Substitutions in a nanobody against a Haladaptatus DUF7344 protein

The target is a DUF7344 domain-containing protein from Haladaptatus.

Target sequence: MVQSESIRLDAVFNILSDGERRRVMNHLTNASDGTATLEELATLGNDSAGSEVRLRHIHLPRLDAAKLIEYDARTETIRYHDSPLLENILDCCLESDPAL

Starting nanobody, numbered sequentially along the chain: QVQLVESGGSLVQPGGSLRLSCAASGRTFDIKYMGWFRQAPGKEREFVAAIRWIGGNTNYADSAKGRFTLSRDNTKNTVYLQMNSLKPDDTAVYYCAAAGRLGGKVNPDSYDYWGQGTQVTVSS

In silico complex, binder last:
């Protein structure tokens, strides 16, 4: 029988294996209300237009499927869903590499 | 179990400065955020500022931006709220709080631990 915690750990490591997703999650967890717009997230990197395409078609769908965010396409707003496991791993990443 | 002790509250004149401290003890490895709230008589506690334990990211209420600075001593489990350009409207009991989660920083219900408060009075 597969433990649900083991499956969830694999999912979080998969999510955090990508630098853009680490920076997105760091931005969301730093936001006072846990939200950001797609435009805000796209400007985190060097290539805003490319970042927007990857966010729309790759990153946000994966983050949503992992239940780490909710995406409202009508308002283009992303809301963080609390995850203690993600927060602990992200903090370890920050201590080792502040650039993420 | 985290215990929080505030200090530094005082009477100051308008335009003055004050530095509040909050020392955390106990199971401090559980802390994700520490924050300051304030409560004037007859009012609800309102968010002032919060700092992420790891990395030091800060968030400020609009009323505090540009005047207050929240920082953490890396060698201690203590946060400091430097308050400059104080106004009579800043008069309140200031509470330190700590949370074990990163979400909901402006909501006092998101904080698990609270100090006893320190009085700040800004009056000519």
């Amino acid at each position: 029988m597969v433990q649900s915690e083991s499956i969830r750990l694999d999912a979080v490591f998969n999510i955090l294996s990508d630098g853009e997703r680490r920076r997105v999650m760091n931005h969301l967890t730093n936001a006072s209300d846990g939200t950001a717009t797609l435009e805000e997230l796209a400007t985190l990197g060097n290539d805003s237009a490319g970042s927007e395409v990857r966010l729309r078609h790759i990153h946000l769908p994966r983050l949503d499927a992992a239940k780490l965010i909710e995406y409202d396409a009508r308002t283009e707003t992303i809301r963080y869903h609390d995850s203690p496991l993600l927060e602990n791993i992200l903090d370890c990443c920050l201590e080792s590499d502040p650039a993420l | 179990q985290v215990q929080l002790v505030e200090s530094g509250g005082s009477l100051v004149q308008p335009g003055g400065s004050l530095r509040l401290s909050c020392a955390a003890s106990g199971r401090t490895f559980d802390i994700k955020y520490m924050g300051w709230f304030r409560q004037a008589p007859g009012k609800e506690r309102e968010f002032v500022a919060a700092i992420r334990w790891i990395g030091g990211n800060t968030n400020y209420a609009d009323s505090a931006k540009g005047r207050f600075t929240l920082s953490r001593d890396n060698t201690k489990n203590t946060v400091y709220l430097q308050m400059n350009s104080l106004k009579p409207d800043d008069t309140a009991v200031y509470y330190c709080a700590a949370a074990g989660r990163l979400g909901g920083k402006v909501n006092p219900d998101s904080y698990d631990y609270w100090g006893q408060g320190t009085q700040v009075t800004v009056s000519s």

All structures here are computed, and every change in binding is a prediction rather than a measurement.

The first mutant is p.Arg52His, in the nanobody's CDR2. Arg52 hydrogen-bonds to target Asn26, Thr29 and Asn30 and forms a salt bridge with target Asp91. Predicted affinity decreases sharply, and the starting design remains the running best. The mutant cannot be placed reliably on the target. Histidine is shorter than arginine and mostly uncharged, so it probably cannot link these helical residues to the distant carboxylate.

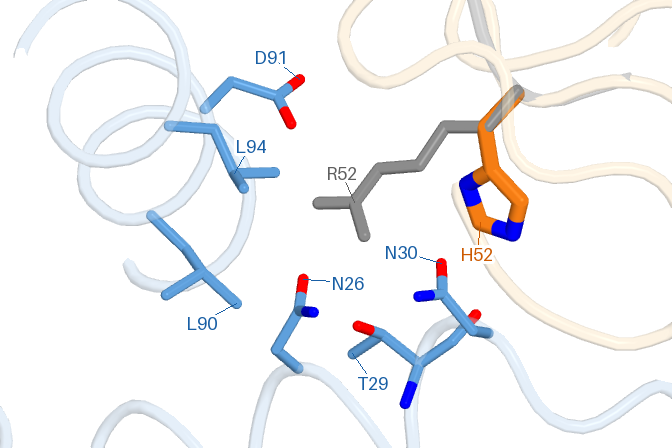
The p.Arg52His mutant is laid onto the earlier pose near target Asn26, Thr29, Asn30 and Asp91, with the old side chain gray, the new one orange and target residues blue. Each close-up shows one of several predicted models, with close polar atoms joined by dashes; a bond that most other predictions lack is treated as absent in the text.

In CDR1, p.Tyr33His replaces a tyrosine that only grazes target Thr29 and Asn30. This substitution is predicted to improve binding, and the mutant becomes the running best. His33 makes no lasting contact with the target, and nanobody Lys105 loses its hydrogen bond to the backbone of target Ala31. The contacts do not explain the gain.

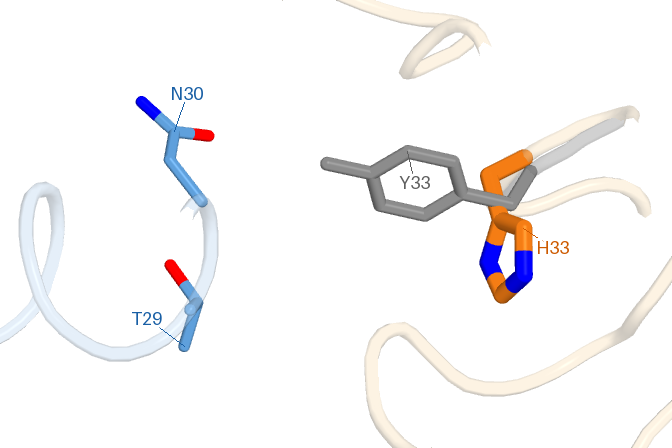
Substitution p.Tyr33His is shown with target Thr29 and Asn30.

The next mutant combines p.Lys32Arg, p.Asn57Asp, p.Lys105Gly and p.Val106Ile. In CDR1, Lys32 hydrogen-bonds to target Asn88 and pairs with target Asp91, while Asn57 in CDR2 rests against target Asn30. In CDR3, Lys105 hydrogen-bonds to the backbone of target Thr29, and Val106 brushes target Ser32. The calculation strongly disfavors the combination, which is dropped. No dependable complex emerges, and the blame cannot be divided among substitutions that alter charge, size and flexibility together.

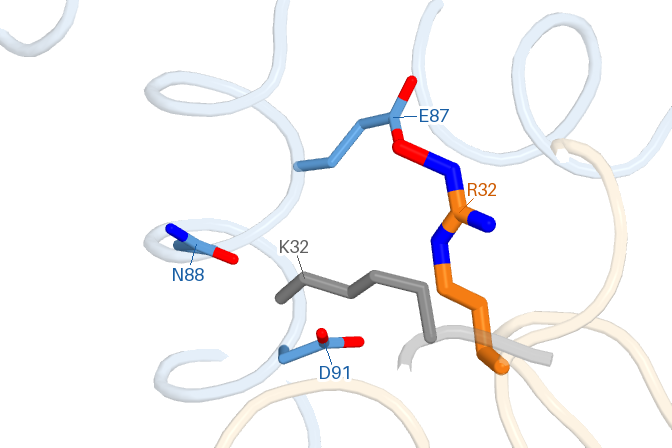
Substitution p.Lys32Arg is shown with target Glu87, Asn88 and Asp91.

Now p.His33Phe is paired with p.Lys105Ser. His33 has no regular partner, and Lys105 reaches the backbone of target Thr29. Predicted affinity is lower, so the running best stands. Phe33 also stays clear of the target, but CDR3 makes new bonds between main chains: Ser105 and Val106 with target Ser32, and Gly103 with target Thr29. These may fail to repay the loss of the lysine, though neither substitution is isolated. New hydrogen bonds do not guarantee a better prediction.

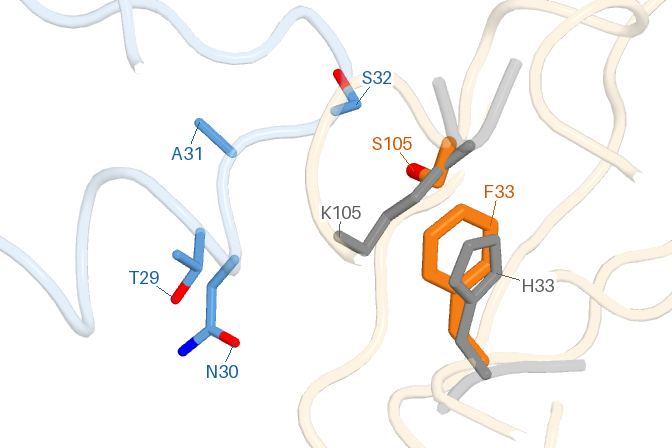
Substitutions p.Lys105Ser and p.His33Phe are shown with target Thr29, Asn30, Ala31 and Ser32.

With p.Arg52Ser, a small hydroxyl side chain replaces the arginine that links target Asn26, Thr29 and Asn30 to Asp91. This is predicted to destabilize the complex severely and is not kept. The binding geometry becomes uncertain. Serine can form hydrogen bonds, but it lacks both the reach and the charge that this site appears to require.

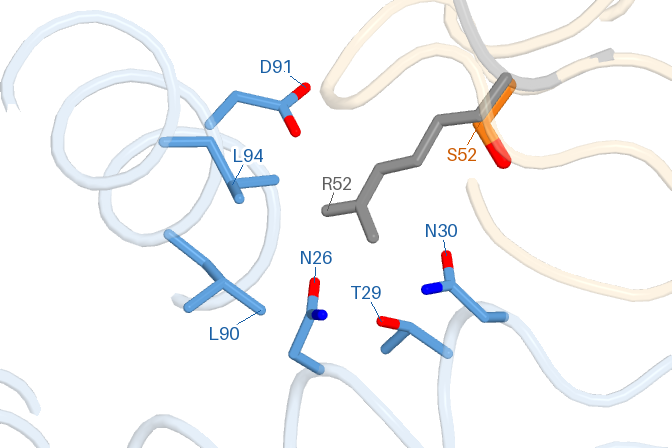
The p.Arg52Ser mutant is laid onto the earlier pose near target Asn26, Thr29, Asn30 and Asp91.

The substitution p.Arg101Leu lies in CDR3. In the running best, Arg101 forms a salt bridge with Asp82 in a target loop and lies against target Pro84. Predicted affinity is far lower with leucine, so arginine stays. The calculation finds no convincing placement for the mutant. Leucine might still cover a proline ring, but it cannot pair with a carboxylate, which suggests that the charge matters.

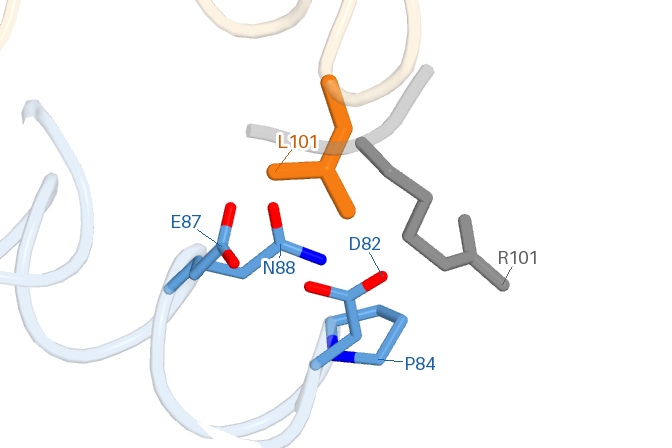
Substitution p.Arg101Leu is shown with target Asp82, Pro84, Glu87 and Asn88.

Another mutant carries p.Asn57Phe, p.Gly100Leu, p.Lys105Ser and p.Val106Gly. Asn57 sits against target Asn30, Gly100 has no stable contact, Lys105 bonds to the backbone of target Thr29, and Val106 skims target Ser32. The set is favored by the calculation, and all four substitutions enter the running best. Phe57 still covers target Asn30, and Leu100 remains out of contact. CDR3 now follows the end of a target helix and the loop beyond it through main-chain hydrogen bonds, Gly103 to target Thr29, Gly104 to target Ala31, and Ser105 and Gly106 to target Ser32. A flexible glycine may ease this fit, and the aromatic ring may bury more surface, but no single substitution can be credited.

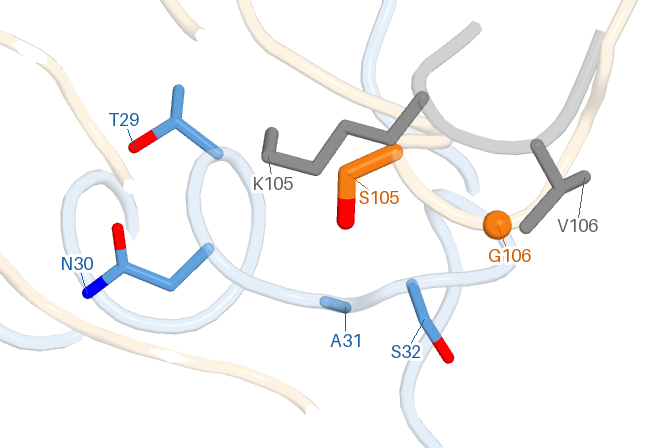
Substitutions p.Lys105Ser and p.Val106Gly are shown with target Thr29, Asn30, Ala31 and Ser32.

Next, p.Leu100Ile changes the branching of a CDR3 side chain that has no consistent contact with the target. Predicted affinity is essentially unchanged, and leucine is retained. Ile100 makes only glancing contact with target Glu87, so the position is probably too peripheral for the two isomers to differ.

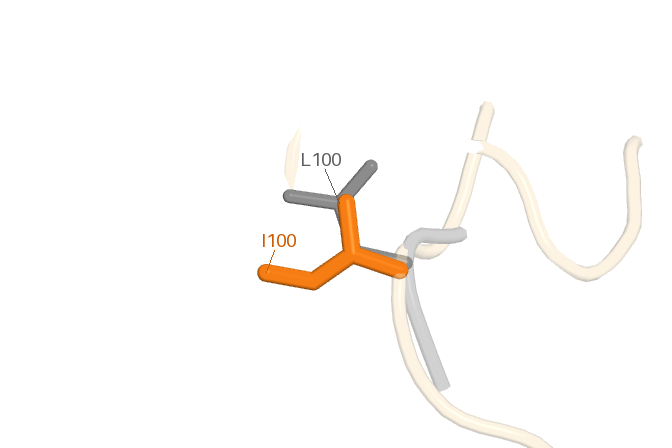
Substitution p.Leu100Ile is shown, with no target residue near enough to draw.

The following mutant joins p.Arg52Thr to p.Ser105Trp. Arg52 ties target Asn26, Thr29 and Asn30 to Asp91, and the main chain of Ser105 bonds to that of target Ser32. The pair is predicted to impair binding greatly and is discarded. No trustworthy arrangement of the two proteins is found. Given the earlier mutants at position 52, losing arginine is probably enough, so little can be concluded about the tryptophan.

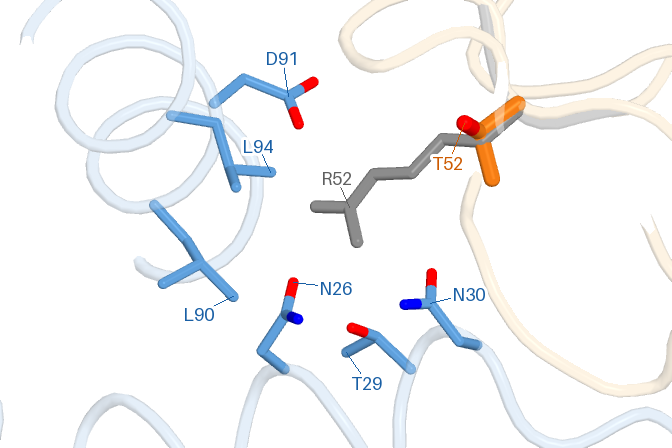
The mutant containing p.Arg52Thr is laid onto the earlier pose near target Asn26, Thr29, Asn30 and Asp91.

Here p.His33Phe is combined with p.Ser110Asn in CDR3. Neither old residue holds a persistent contact with the target. Together they are predicted to stabilize the complex, and both join the running best. Phe33 lightly meets target Thr29 and Asn30, while Asn110 stays off the interface, so the contacts offer little explanation. Phe33 appeared earlier in a disfavored mutant, so either its effect depends on context or its companion substitutions decide the results.

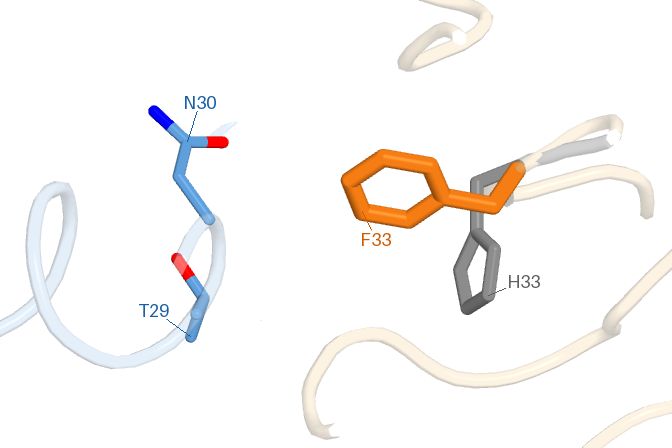
Substitution p.His33Phe is shown with target Thr29 and Asn30.

The substitution p.Gly104Pro acts on a CDR3 residue whose main chain hydrogen-bonds to that of target Ala31. Predicted affinity decreases steeply, and glycine stays. The mutant has no well-defined position on the target. Proline lacks an amide hydrogen and restricts backbone angles, and either property could disrupt the close pairing of the two chains.

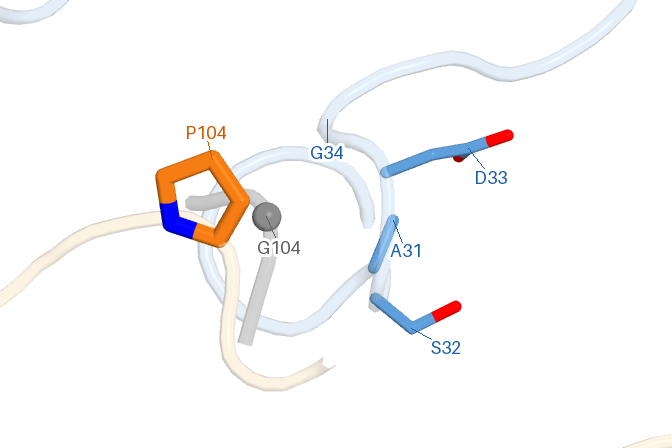
Substitution p.Gly104Pro is shown with target Ala31, Ser32, Asp33 and Gly34.

In CDR2, p.Ile54Val shortens a side chain that lies against Asp91 and Glu95 on a target helix. The calculation shows no clear preference, and the running best keeps isoleucine. Val54 touches the same residues, so the extra carbon of isoleucine seems to contribute little.

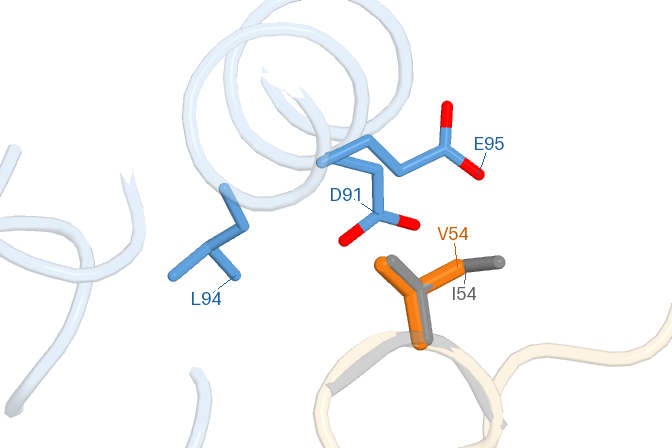
Substitution p.Ile54Val is shown with target Asp91, Leu94 and Glu95.

With p.Gly106Gln, a polar side chain is added where the nanobody's main chain bonds to that of target Ser32. Predicted affinity stays about level, and the substitution is not adopted. Gln106 preserves the backbone bond, adds a hydrogen bond to target Ser32 and leans on target Ser32 and Asp33. The cost of ordering and desolvating glutamine may cancel these gains. Glycine is evidently not required here in the model.

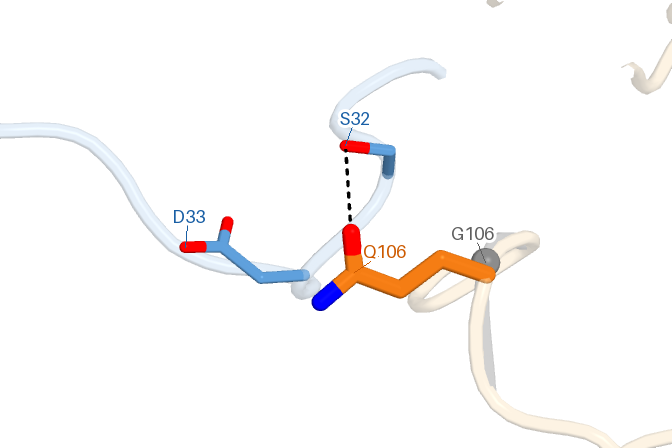
Substitution p.Gly106Gln is shown with target Ser32 and Asp33.

The next mutant pairs p.Lys32Arg with p.Leu102His. Lys32 engages target Asn88 and Asp91. Leu102, in CDR3, fits against target Thr29 and Glu87 and also has a backbone hydrogen bond to the latter. This pair is heavily disfavored by the calculation and is set aside. The modelled complex is too uncertain to read contacts from. A polar ring may suit the leucine's site poorly, but the bulkier arginine could also be responsible.

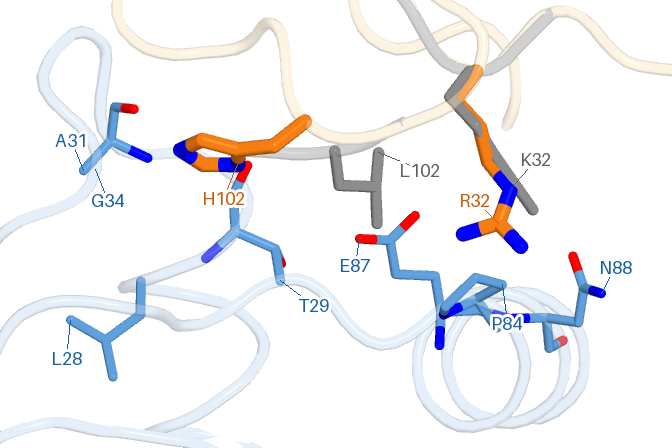
The mutant with p.Leu102His and p.Lys32Arg is laid onto the earlier pose near target Thr29, Pro84, Glu87 and Asn88.

In CDR3, p.Asn107Tyr enlarges a residue that just reaches target Ser32. The predicted effect on binding is negligible, so asparagine remains. Tyr107 settles against target Asp33, but an aromatic ring probably gains little from a charged loop residue at the rim of the interface.

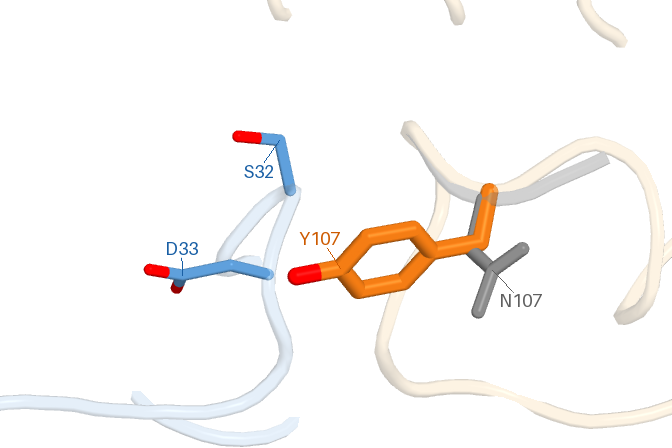
Substitution p.Asn107Tyr is shown with target Ser32 and Asp33.

Another combination is p.Phe33Gly, p.Ile54Met, p.Leu102Ala and p.Ser105Phe. Phe33 grazes target Thr29 and Asn30, and Ile54 rests on target Asp91 and Glu95. Leu102 contacts target Thr29 and Glu87, and Ser105 pairs with the backbone of target Ser32. Predicted affinity is much lower, and nothing is carried forward. Met54 extends its contacts to target Leu94, but Gly33 is out of reach, Ala102 only brushes target Glu87 and Asp91, and Phe105 trades the backbone bond for faint contact with target Thr29 and Asn30. A loosened CDR3 is a plausible cause, although no substitution is isolated.

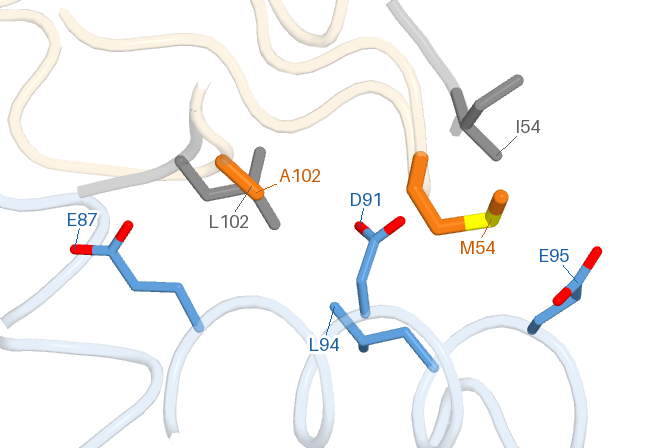
Substitutions p.Leu102Ala and p.Ile54Met are shown with target Glu87, Asp91, Leu94 and Glu95, with the old binder laid onto the new pose.

Now p.Lys32Arg accompanies p.Phe57Asp. Lys32 bonds to target Asn88 and Asp91, and Phe57 covers target Asn30. The mutant is predicted to destabilize the complex substantially, leaving the running best unchanged. Yet Arg32 keeps the lysine's interactions, and Asp57 hydrogen-bonds to target Asn30. Nanobody Phe33 moves against target Asn30 and Arg101 gains a salt bridge with target Glu87, while nanobody Asn59 slips off target Ser32. These contacts do not account for so large a loss. An added negative charge near an acidic surface may be costly, but p.Lys32Arg is also suspect, since every mutant containing it fares badly.

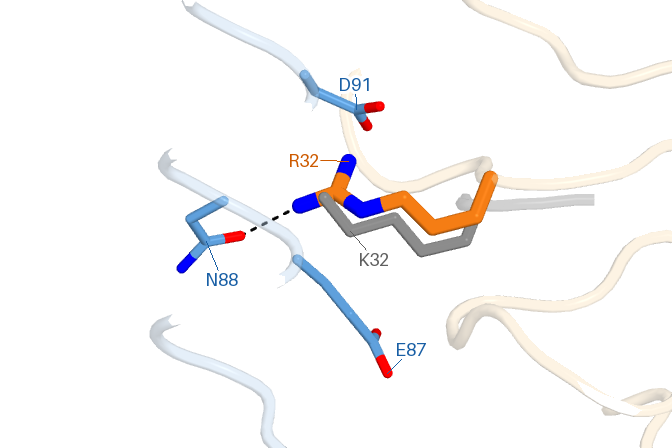
Substitution p.Lys32Arg is shown with target Glu87, Asn88 and Asp91.

The best design overall is the one obtained by adding p.His33Phe and p.Ser110Asn. Relative to the start, it carries p.Tyr33Phe, p.Asn57Phe, p.Gly100Leu, p.Lys105Ser, p.Val106Gly and p.Ser110Asn. Its predicted affinity is far higher, and its interface is modelled with confidence.

Final sequence: QVQLVESGGSLVQPGGSLRLSCAASGRTFDIKFMGWFRQAPGKEREFVAAIRWIGGFTNYADSAKGRFTLSRDNTKNTVYLQMNSLKPDDTAVYYCAAALRLGGSGNPDNYDYWGQGTQVTVSS

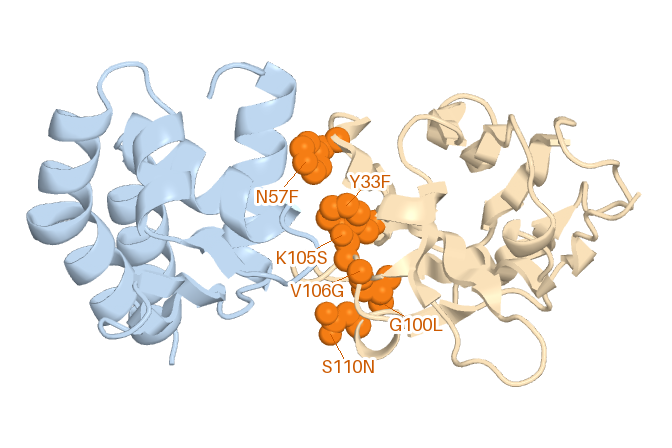
The whole final complex is shown with the target pale blue, the nanobody pale orange and the side chains that differ from the start as orange spheres.

For this target, the predictions favor long, positively charged side chains facing its carboxylates. Nanobody Arg52 pairs with target Asp91 and, in the final design, hydrogen-bonds to target Asn26 and Asn30. Nanobody Arg101 pairs with target Asp82 beside Pro84. Replacing either arginine alone is strongly disfavored. Nanobody Lys32 serves target Asn88 and Asp91 and is the safer choice over arginine, though that exchange is never tested alone.

Around these charges, the favored design places Leu102 against target Thr29 and Glu87, isoleucine or equally valine at position 54 against target Asp91 and Glu95, and Phe57 over target Asn30, whose backbone bonds to nanobody Asn59. Nanobody residues 103 to 106 pair by their main chain with target Thr29, Ala31 and Ser32, with glycine favored over proline at 104 and a small serine at 105. Positions 100, 106 and 107 tolerate the alternatives tried, but their added contacts bring no predicted gain.

The predictions argue most clearly against removing either arginine or putting proline at 104. On weaker evidence from combined substitutions, they also discourage aspartate at 57, a small or polar residue at 102, and a bulky aromatic at 105.